User: The target is Complex I intermediate-associated protein 30 (CIA30) from Bacteroidota: MNAIKIFDFNLKSDFSNWKIVNDVVMGGKSESKFYQNINGEGTFEGTVSLENNGGFCAVKYTFEPLILKNATHFCIRIKGDGIQYQFRVKTHQTDSHSYVFPFQTNTDWQTIEIPISELYPAFRGQKLNLPNYDGSNLEEITFLIGNKKKETFQLLIDRIEAK

My starting design is a 66-residue minibinder: DDDDDDEEDFEDDPEQARYYRRYRALRRLRRRGEDVNKELIDLFMAMPDDILDRYEAYRRRRRARQ

Here is the predicted structure of the unmutated complex.
Amino acid sequence: MNAIKIFDFNLKSDFSNWKIVNDVVMGGKSESKFYQNINGEGTFEGTVSLENNGGFCAVKYTFEPLILKNATHFCIRIKGDGIQYQFRVKTHQTDSHSYVFPFQTNTDWQTIEIPISELYPAFRGQKLNLPNYDGSNLEEITFLIGNKKKETFQLLIDRIEAK
Amino acid sequence: DDDDDDEEDFEDDPEQARYYRRYRALRRLRRRGEDVNKELIDLFMAMPDDILDRYEAYRRRRRARQ
């Protein structure tokens, strides 16, 4: 079974469709960056601040509809810092709800395997009483940090696939 | 909270106005000490890019007048 490539980070990658979304939109003071390091890896790093009722940083990637067919898992190759992050997806860019999977990191390169069936729908701070993500279509992915504390963070991302 | 009382209500775009009213309601709850972190995250993750961008542009203009 061949993996469906969502994004491979290398020295030729085009980062123009990745967008930082920090709590500054609600008056927060968190800061983050997303850029390619010397090895071509995506580097999501910054400082989460709780000032002005902030408390999150996010980076999202939007793209033309991608059909996941028979995939059962997202597989993300990352190197974290011991902090918990969220992987979020949207079936359609215009949907109000996201499907969410929190994941814990260590300080080594690891592949996080995310069962598609475990991505739960969230809206307005609540898990919706709707089915979990069904994997039929994908138009947006997001990495988010928001653990209700001040944190300096770095997440390296090498590969994002579905298989 | 100084940001609750502003010049813009986005009435020209009902969808924008609905997101903005929800945001103001959450800020009022937060001022009273309620933990609305998850609600705020979900609200901003739900916004389409054009709504988010318009709100950011409004806030940048408001800050520039200070």
């Amino acid at each position: 079974m061949n993996a469906i490539k969502i994004f491979d980070f290398n020295l030729k990658s085009d980062f123009s469709n990745w967008k930082i979304v920090n709590d500054v939109v609600m008056g927060g003071k968190s800061e983050s960056k997303f850029y390619q390091n010397i090895n071509g890896e995506g580097t999501f790093e910054g400082t989460v601040s709780l000032e002005n009722n902030g408390g999150f940083c996010a980076v999202k990637y939007t793209f033309e509809p991608l059909i996941l067919k028979n995939a059962t898992h997202f597989c993300i190759r990352i190197k974290g810092d011991g902090i918990q992050y969220q992987f979020r997806v949207k079936t359609h860019q215009t949907d109000s709800h996201s499907y969410v999977f929190p994941f814990q990191t260590n300080t080594d390169w690891q592949t996080i395997e995310i069962p598609i069936s475990e991505l739960y729908p969230a809206f307005r701070g609540q898990k919706l009483n709707l089915p979990n993500y069904d994997g039929s279509n994908l138009e947006e992915i997001t990495f988010l940090i928001g653990n209700k504390k001040k944190e300096t963070f770095q997440l390296l991302i090498d590969r994002i696939e579905a298989k | 909270d100084d940001d609750d009382d502003d010049e813009e209500d986005f009435e020209d775009d009902p969808e924008q106005a609905r997101y903005y009213r929800r945001y103001r309601a959450l800020r009022r709850l937060r001022r009273r000490g309620e933990d609305v972190n998850k609600e705020l995250i979900d609200l901003f993750m739900a916004m389409p890019d054009d709504i988010l961008d318009r709100y950011e542009a409004y806030r940048r203009r408001r800050r520039a007048r200070q």

Where does it sit?

Reply: It covers the target's strand residues V21, A58 and L144, the helical V25 and M26, and nearby loops. The site is rich in positive side chains, including K19, K60, R88, R124 and K148. All structures and binding outcomes here are computed predictions, not measurements.

User: Is the R59H candidate a stronger binder?

Reply: Yes, it is predicted to be much stronger. In the binder's third helix, R59 only grazes target V25 and G27. Histidine nestles against V25, M26 and G27 and hydrogen-bonds to the V25 backbone, suggesting that a compact polar ring suits this spot. This candidate becomes the current lead.

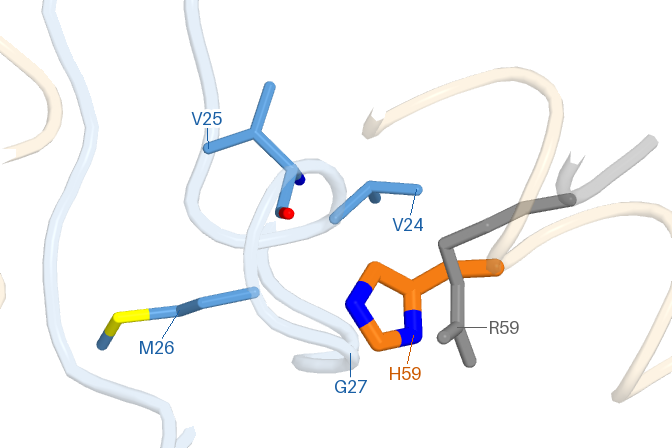
R59H beside target V24 through G27, with the old side chain gray, the new one orange and target residues blue. Only one of the repeated predictions is pictured each time, with dashes for its possible hydrogen bonds; the text follows the consensus of the predictions, so the two can differ.

User: Should adding E56L keep, gain or lose binding?

Reply: It is expected to lose a lot. E56, also in helix 3, brushes target V24 and V25, and leucine only skims V25. Binder H59 and R60 lose their packing against those valines, which may contribute. E56 stays.

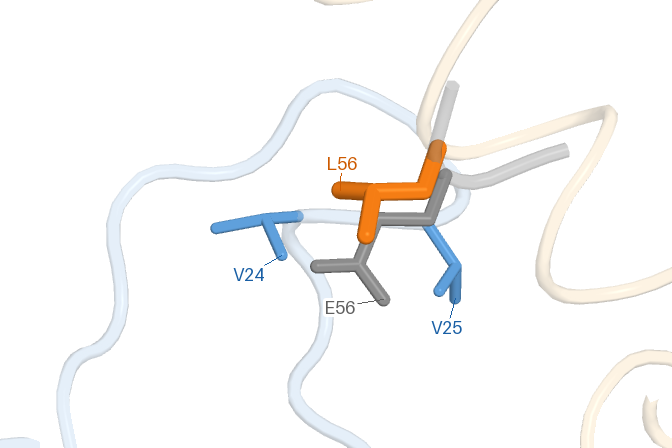
E56L near target V24 and V25.

User: I only have budget for improvements. Does M45D qualify?

Reply: It doesn't; predicted binding falls sharply. From helix 2, M45 rests against target V21, F56, A58, R88 and L144. The aspartate candidate cannot be placed reliably, but a short, charged side chain probably suits this largely hydrophobic patch poorly.

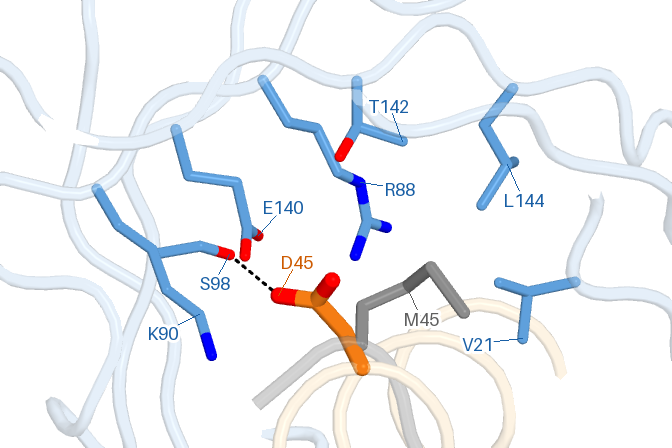
M45D among target residues including V21, R88, K90 and L144.

User: Would H59L cost the binder its grip?

Reply: Yes, its modelled grip loosens greatly. Leucine still touches target V25 and M26, but lacks histidine's G27 contact and hydrogen bond to the V25 backbone. Hydrophobic contact alone seems insufficient here.

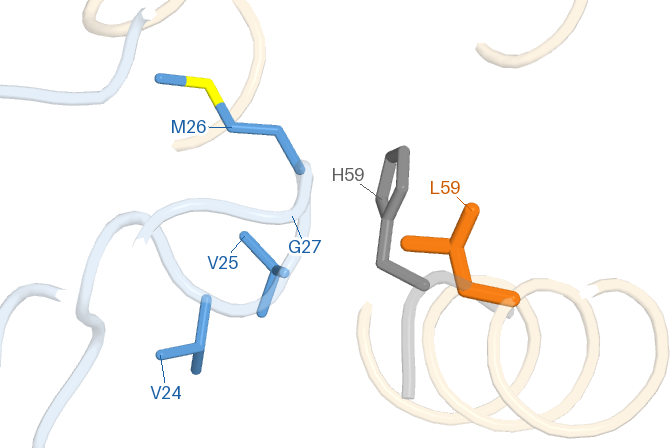
H59L beside target V24, V25, M26 and G27.

User: Does R22Y make a stronger binder?

Reply: Yes, it is predicted to be stronger. R22, in helix 1, lies against target R124, putting like charges together. Tyrosine keeps the contact and presumably relieves the repulsion. Binder Y19 also gains a hydrogen bond to target S96 and packing against F123. The current lead now carries R59H and R22Y.

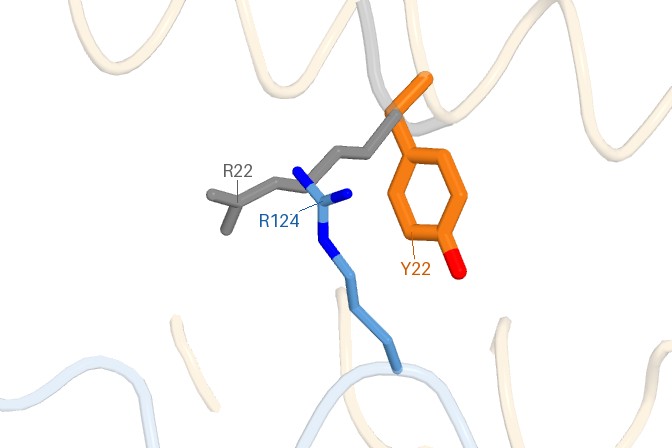
R22Y next to target R124.

User: Is L43I expected to keep, gain or lose binding?

Reply: It is expected to keep it. In helix 2, L43 hardly reaches target F123, while isoleucine settles against it. The closer contact brings no clear benefit, so L43 stays.

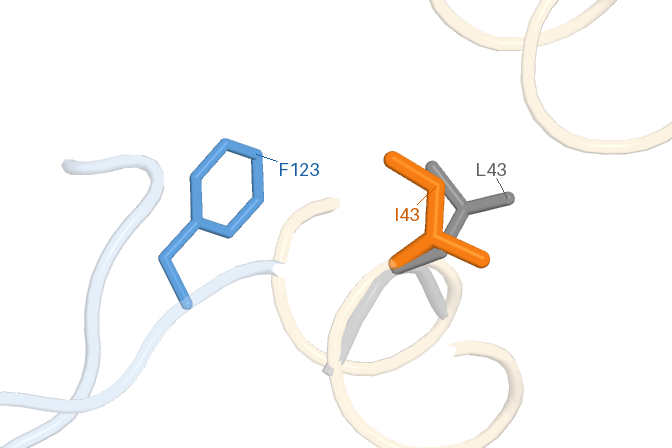
L43I next to target F123.

User: Does N37H earn a place in my budget?

Reply: It doesn't; computed binding is flat. N37, in helix 2, leans on target K148. Histidine retains that, touches G55 and hydrogen-bonds to the G146 backbone. Contacts lost by binder Y19 and R30 may offset these gains.

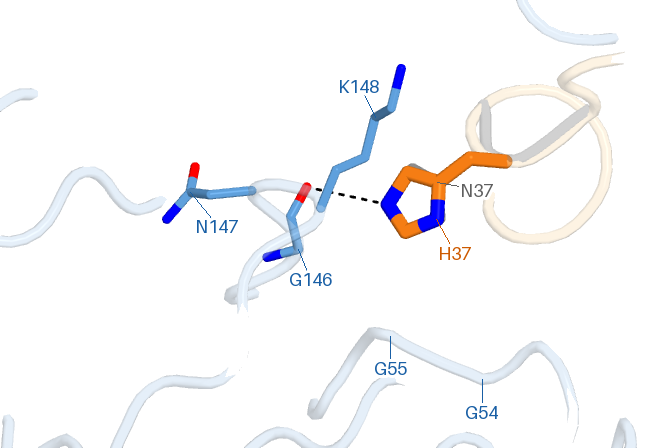
N37H among target residues including G55, G146 and K148.

User: If D35Y were made, would it lose grip?

Reply: Yes, its predicted grip loosens severely. D35, in a binder loop, forms a salt bridge with target K148, which neutral tyrosine cannot do. Losing that pairing is a plausible cause, though the candidate has no dependable pose to inspect.

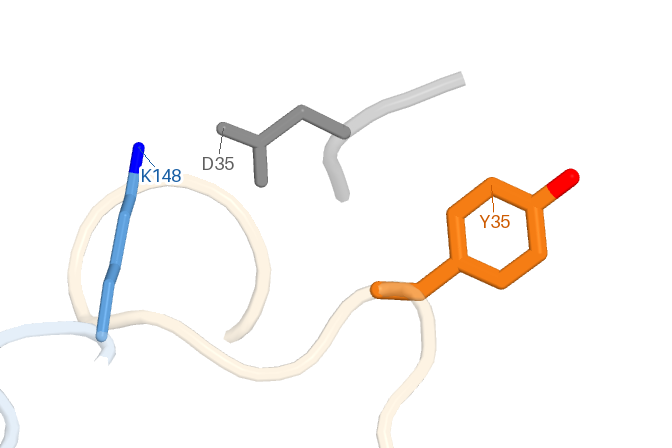
D35Y near target K148, with the candidate laid onto the earlier design's pose.

User: Is the E15R candidate stronger?

Reply: No, it is predicted to bind about as well. E15, in helix 1, just brushes target S96, and arginine finds no lasting contact. The position appears peripheral enough to tolerate charge reversal. The change is set aside.

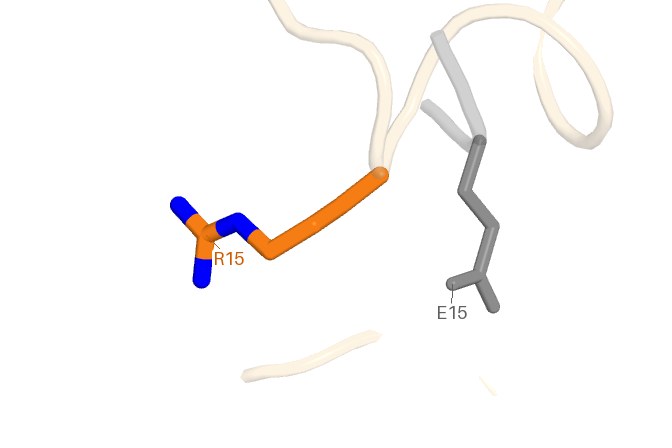
E15R, with the old binder laid onto the new pose and no target residue close enough to draw.

User: Would D49Y keep, gain or lose binding?

Reply: It is expected to keep it. D49, in helix 3, touches target K19 and forms a salt bridge with K60. Tyrosine lies against K19, K60 and T62, perhaps replacing charge attraction with comparable packing. The current lead retains D49.

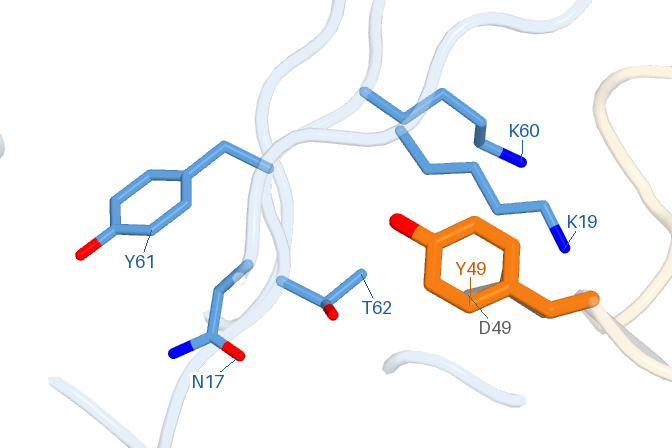
D49Y among target residues including K19, K60 and T62.

User: With Y22 in place, does H59L qualify for my budget?

Reply: It doesn't; predicted binding again drops steeply. Leucine contacts target V25 and M26 but gives up the backbone hydrogen bond and G27. Binder Y19 also loses its hold on target S96 and F123.

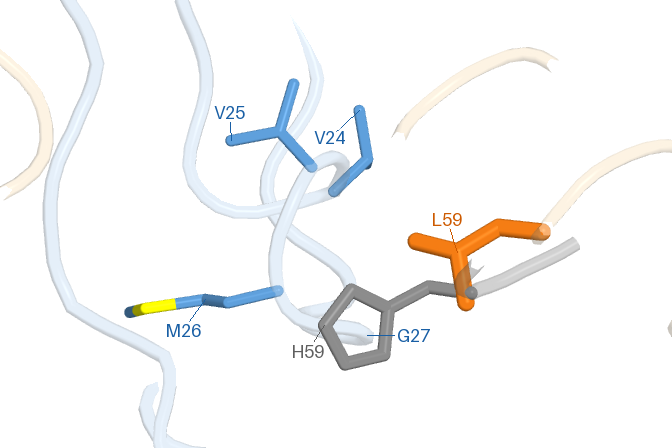
H59L alongside target V24 through G27.

User: Would R63A loosen the grip?

Reply: No, the modelled grip stays about the same. R63, in helix 3, hydrogen-bonds to the target's G27 backbone and rests on K29. Alanine makes no steady contact, so those interactions appear dispensable. Without a gain, the change is not kept.

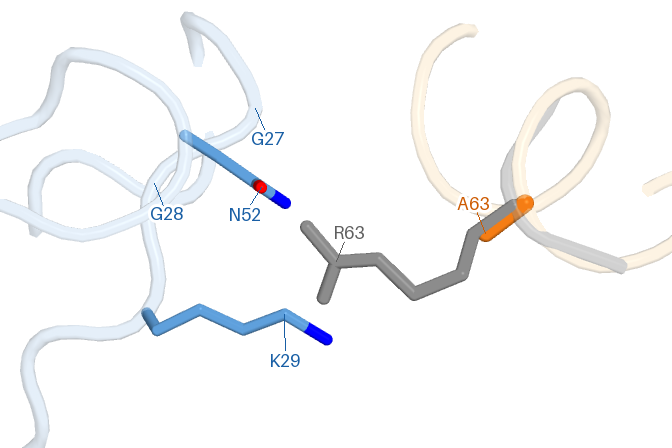
R63A near target G27, G28, K29 and N52.

User: Does K38R give a stronger binder?

Reply: No, predicted binding is similar. In helix 2, K38 skims target G125, and arginine meets it more fully. Trading one long, positive side chain for another seems to matter little here, and K38 stays.

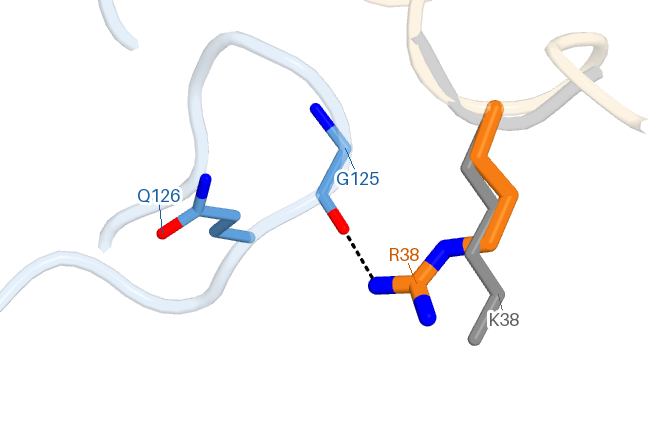
K38R beside target G125 and Q126.

User: Is H59R expected to keep, gain or lose binding?

Reply: It is expected to lose a great deal. The restored arginine only grazes target V24 through G27, without histidine's close packing or bond to the V25 backbone. Arginine can donate hydrogen bonds, so histidine's advantage probably involves shape as well. H59 stays.

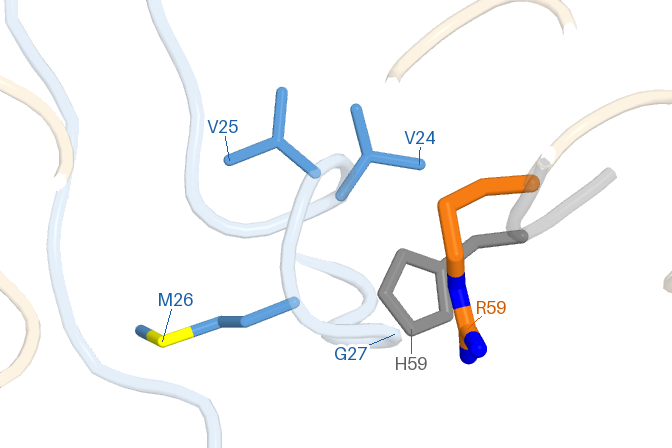
H59R beside target V24 through G27.

User: Does E39Q qualify for my budget?

Reply: It doesn't; computed binding is flat. At this helix 2 position, glutamate and glutamine both lie against target R124 and G125, suggesting that the negative charge is unnecessary. The current lead is unchanged.

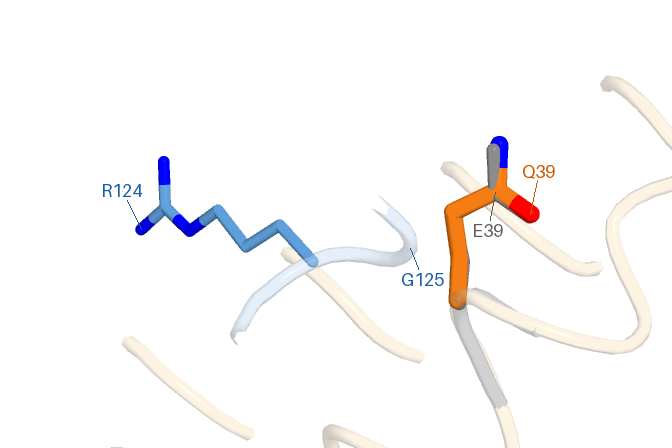
E39Q beside target R124 and G125.

User: If R30L were made, would it lose grip?

Reply: Yes, its predicted grip loosens greatly. R30, in helix 1, touches target N53 and hydrogen-bonds to its backbone, while leucine keeps only the packing. Other candidates lose that bond harmlessly, so it cannot be the whole explanation. Binder Y19 and Y22 also lose target contacts, hinting at a wider disturbance along the helix.

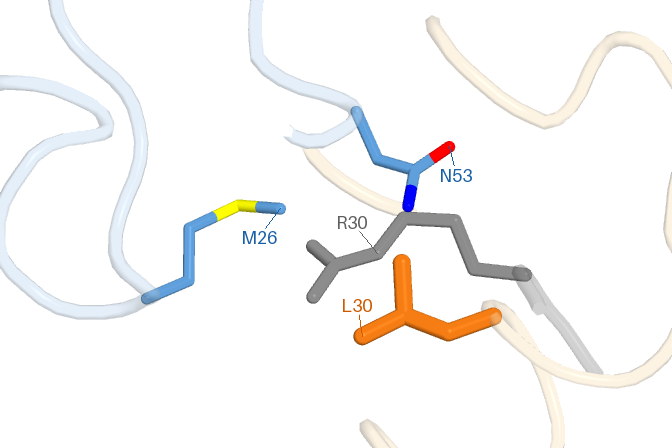
R30L near target M26 and N53, with the old binder laid onto the new pose.

User: Which design comes out best?

Reply: The one carrying R59H and R22Y, predicted to bind far better than the start, with a confidently modelled interface: DDDDDDEEDFEDDPEQARYYRYYRALRRLRRRGEDVNKELIDLFMAMPDDILDRYEAYHRRRRARQ

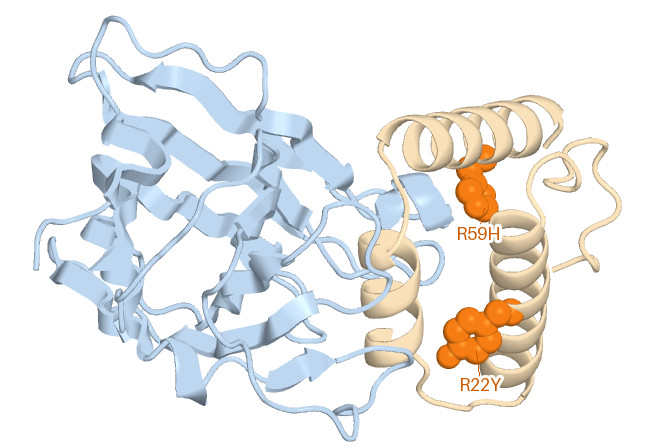
The final complex, with the target pale blue, the binder pale orange and the changed side chains Y22 and H59 as orange spheres.

User: What does this target want from a binder?

Reply: The predictions favor a hydrophobic center, with binder M45 on the target's strands. Binder I41, F44 and L52 pack nearby and D42 pairs with target R88, though no candidate probes them. Around that center, the favored binder residues are histidine at 59 against the target's V25 backbone, tyrosine at 22 beside target R124, aspartate at 35 facing target K148, arginine at 30 and glutamate at 56.

They disfavor aspartate at 45, arginine at 22 or 59, tyrosine at 35, and leucine at 30, 56 or 59. Extra contact at binder positions 37, 38, 43 or 49 brings no clear predicted gain.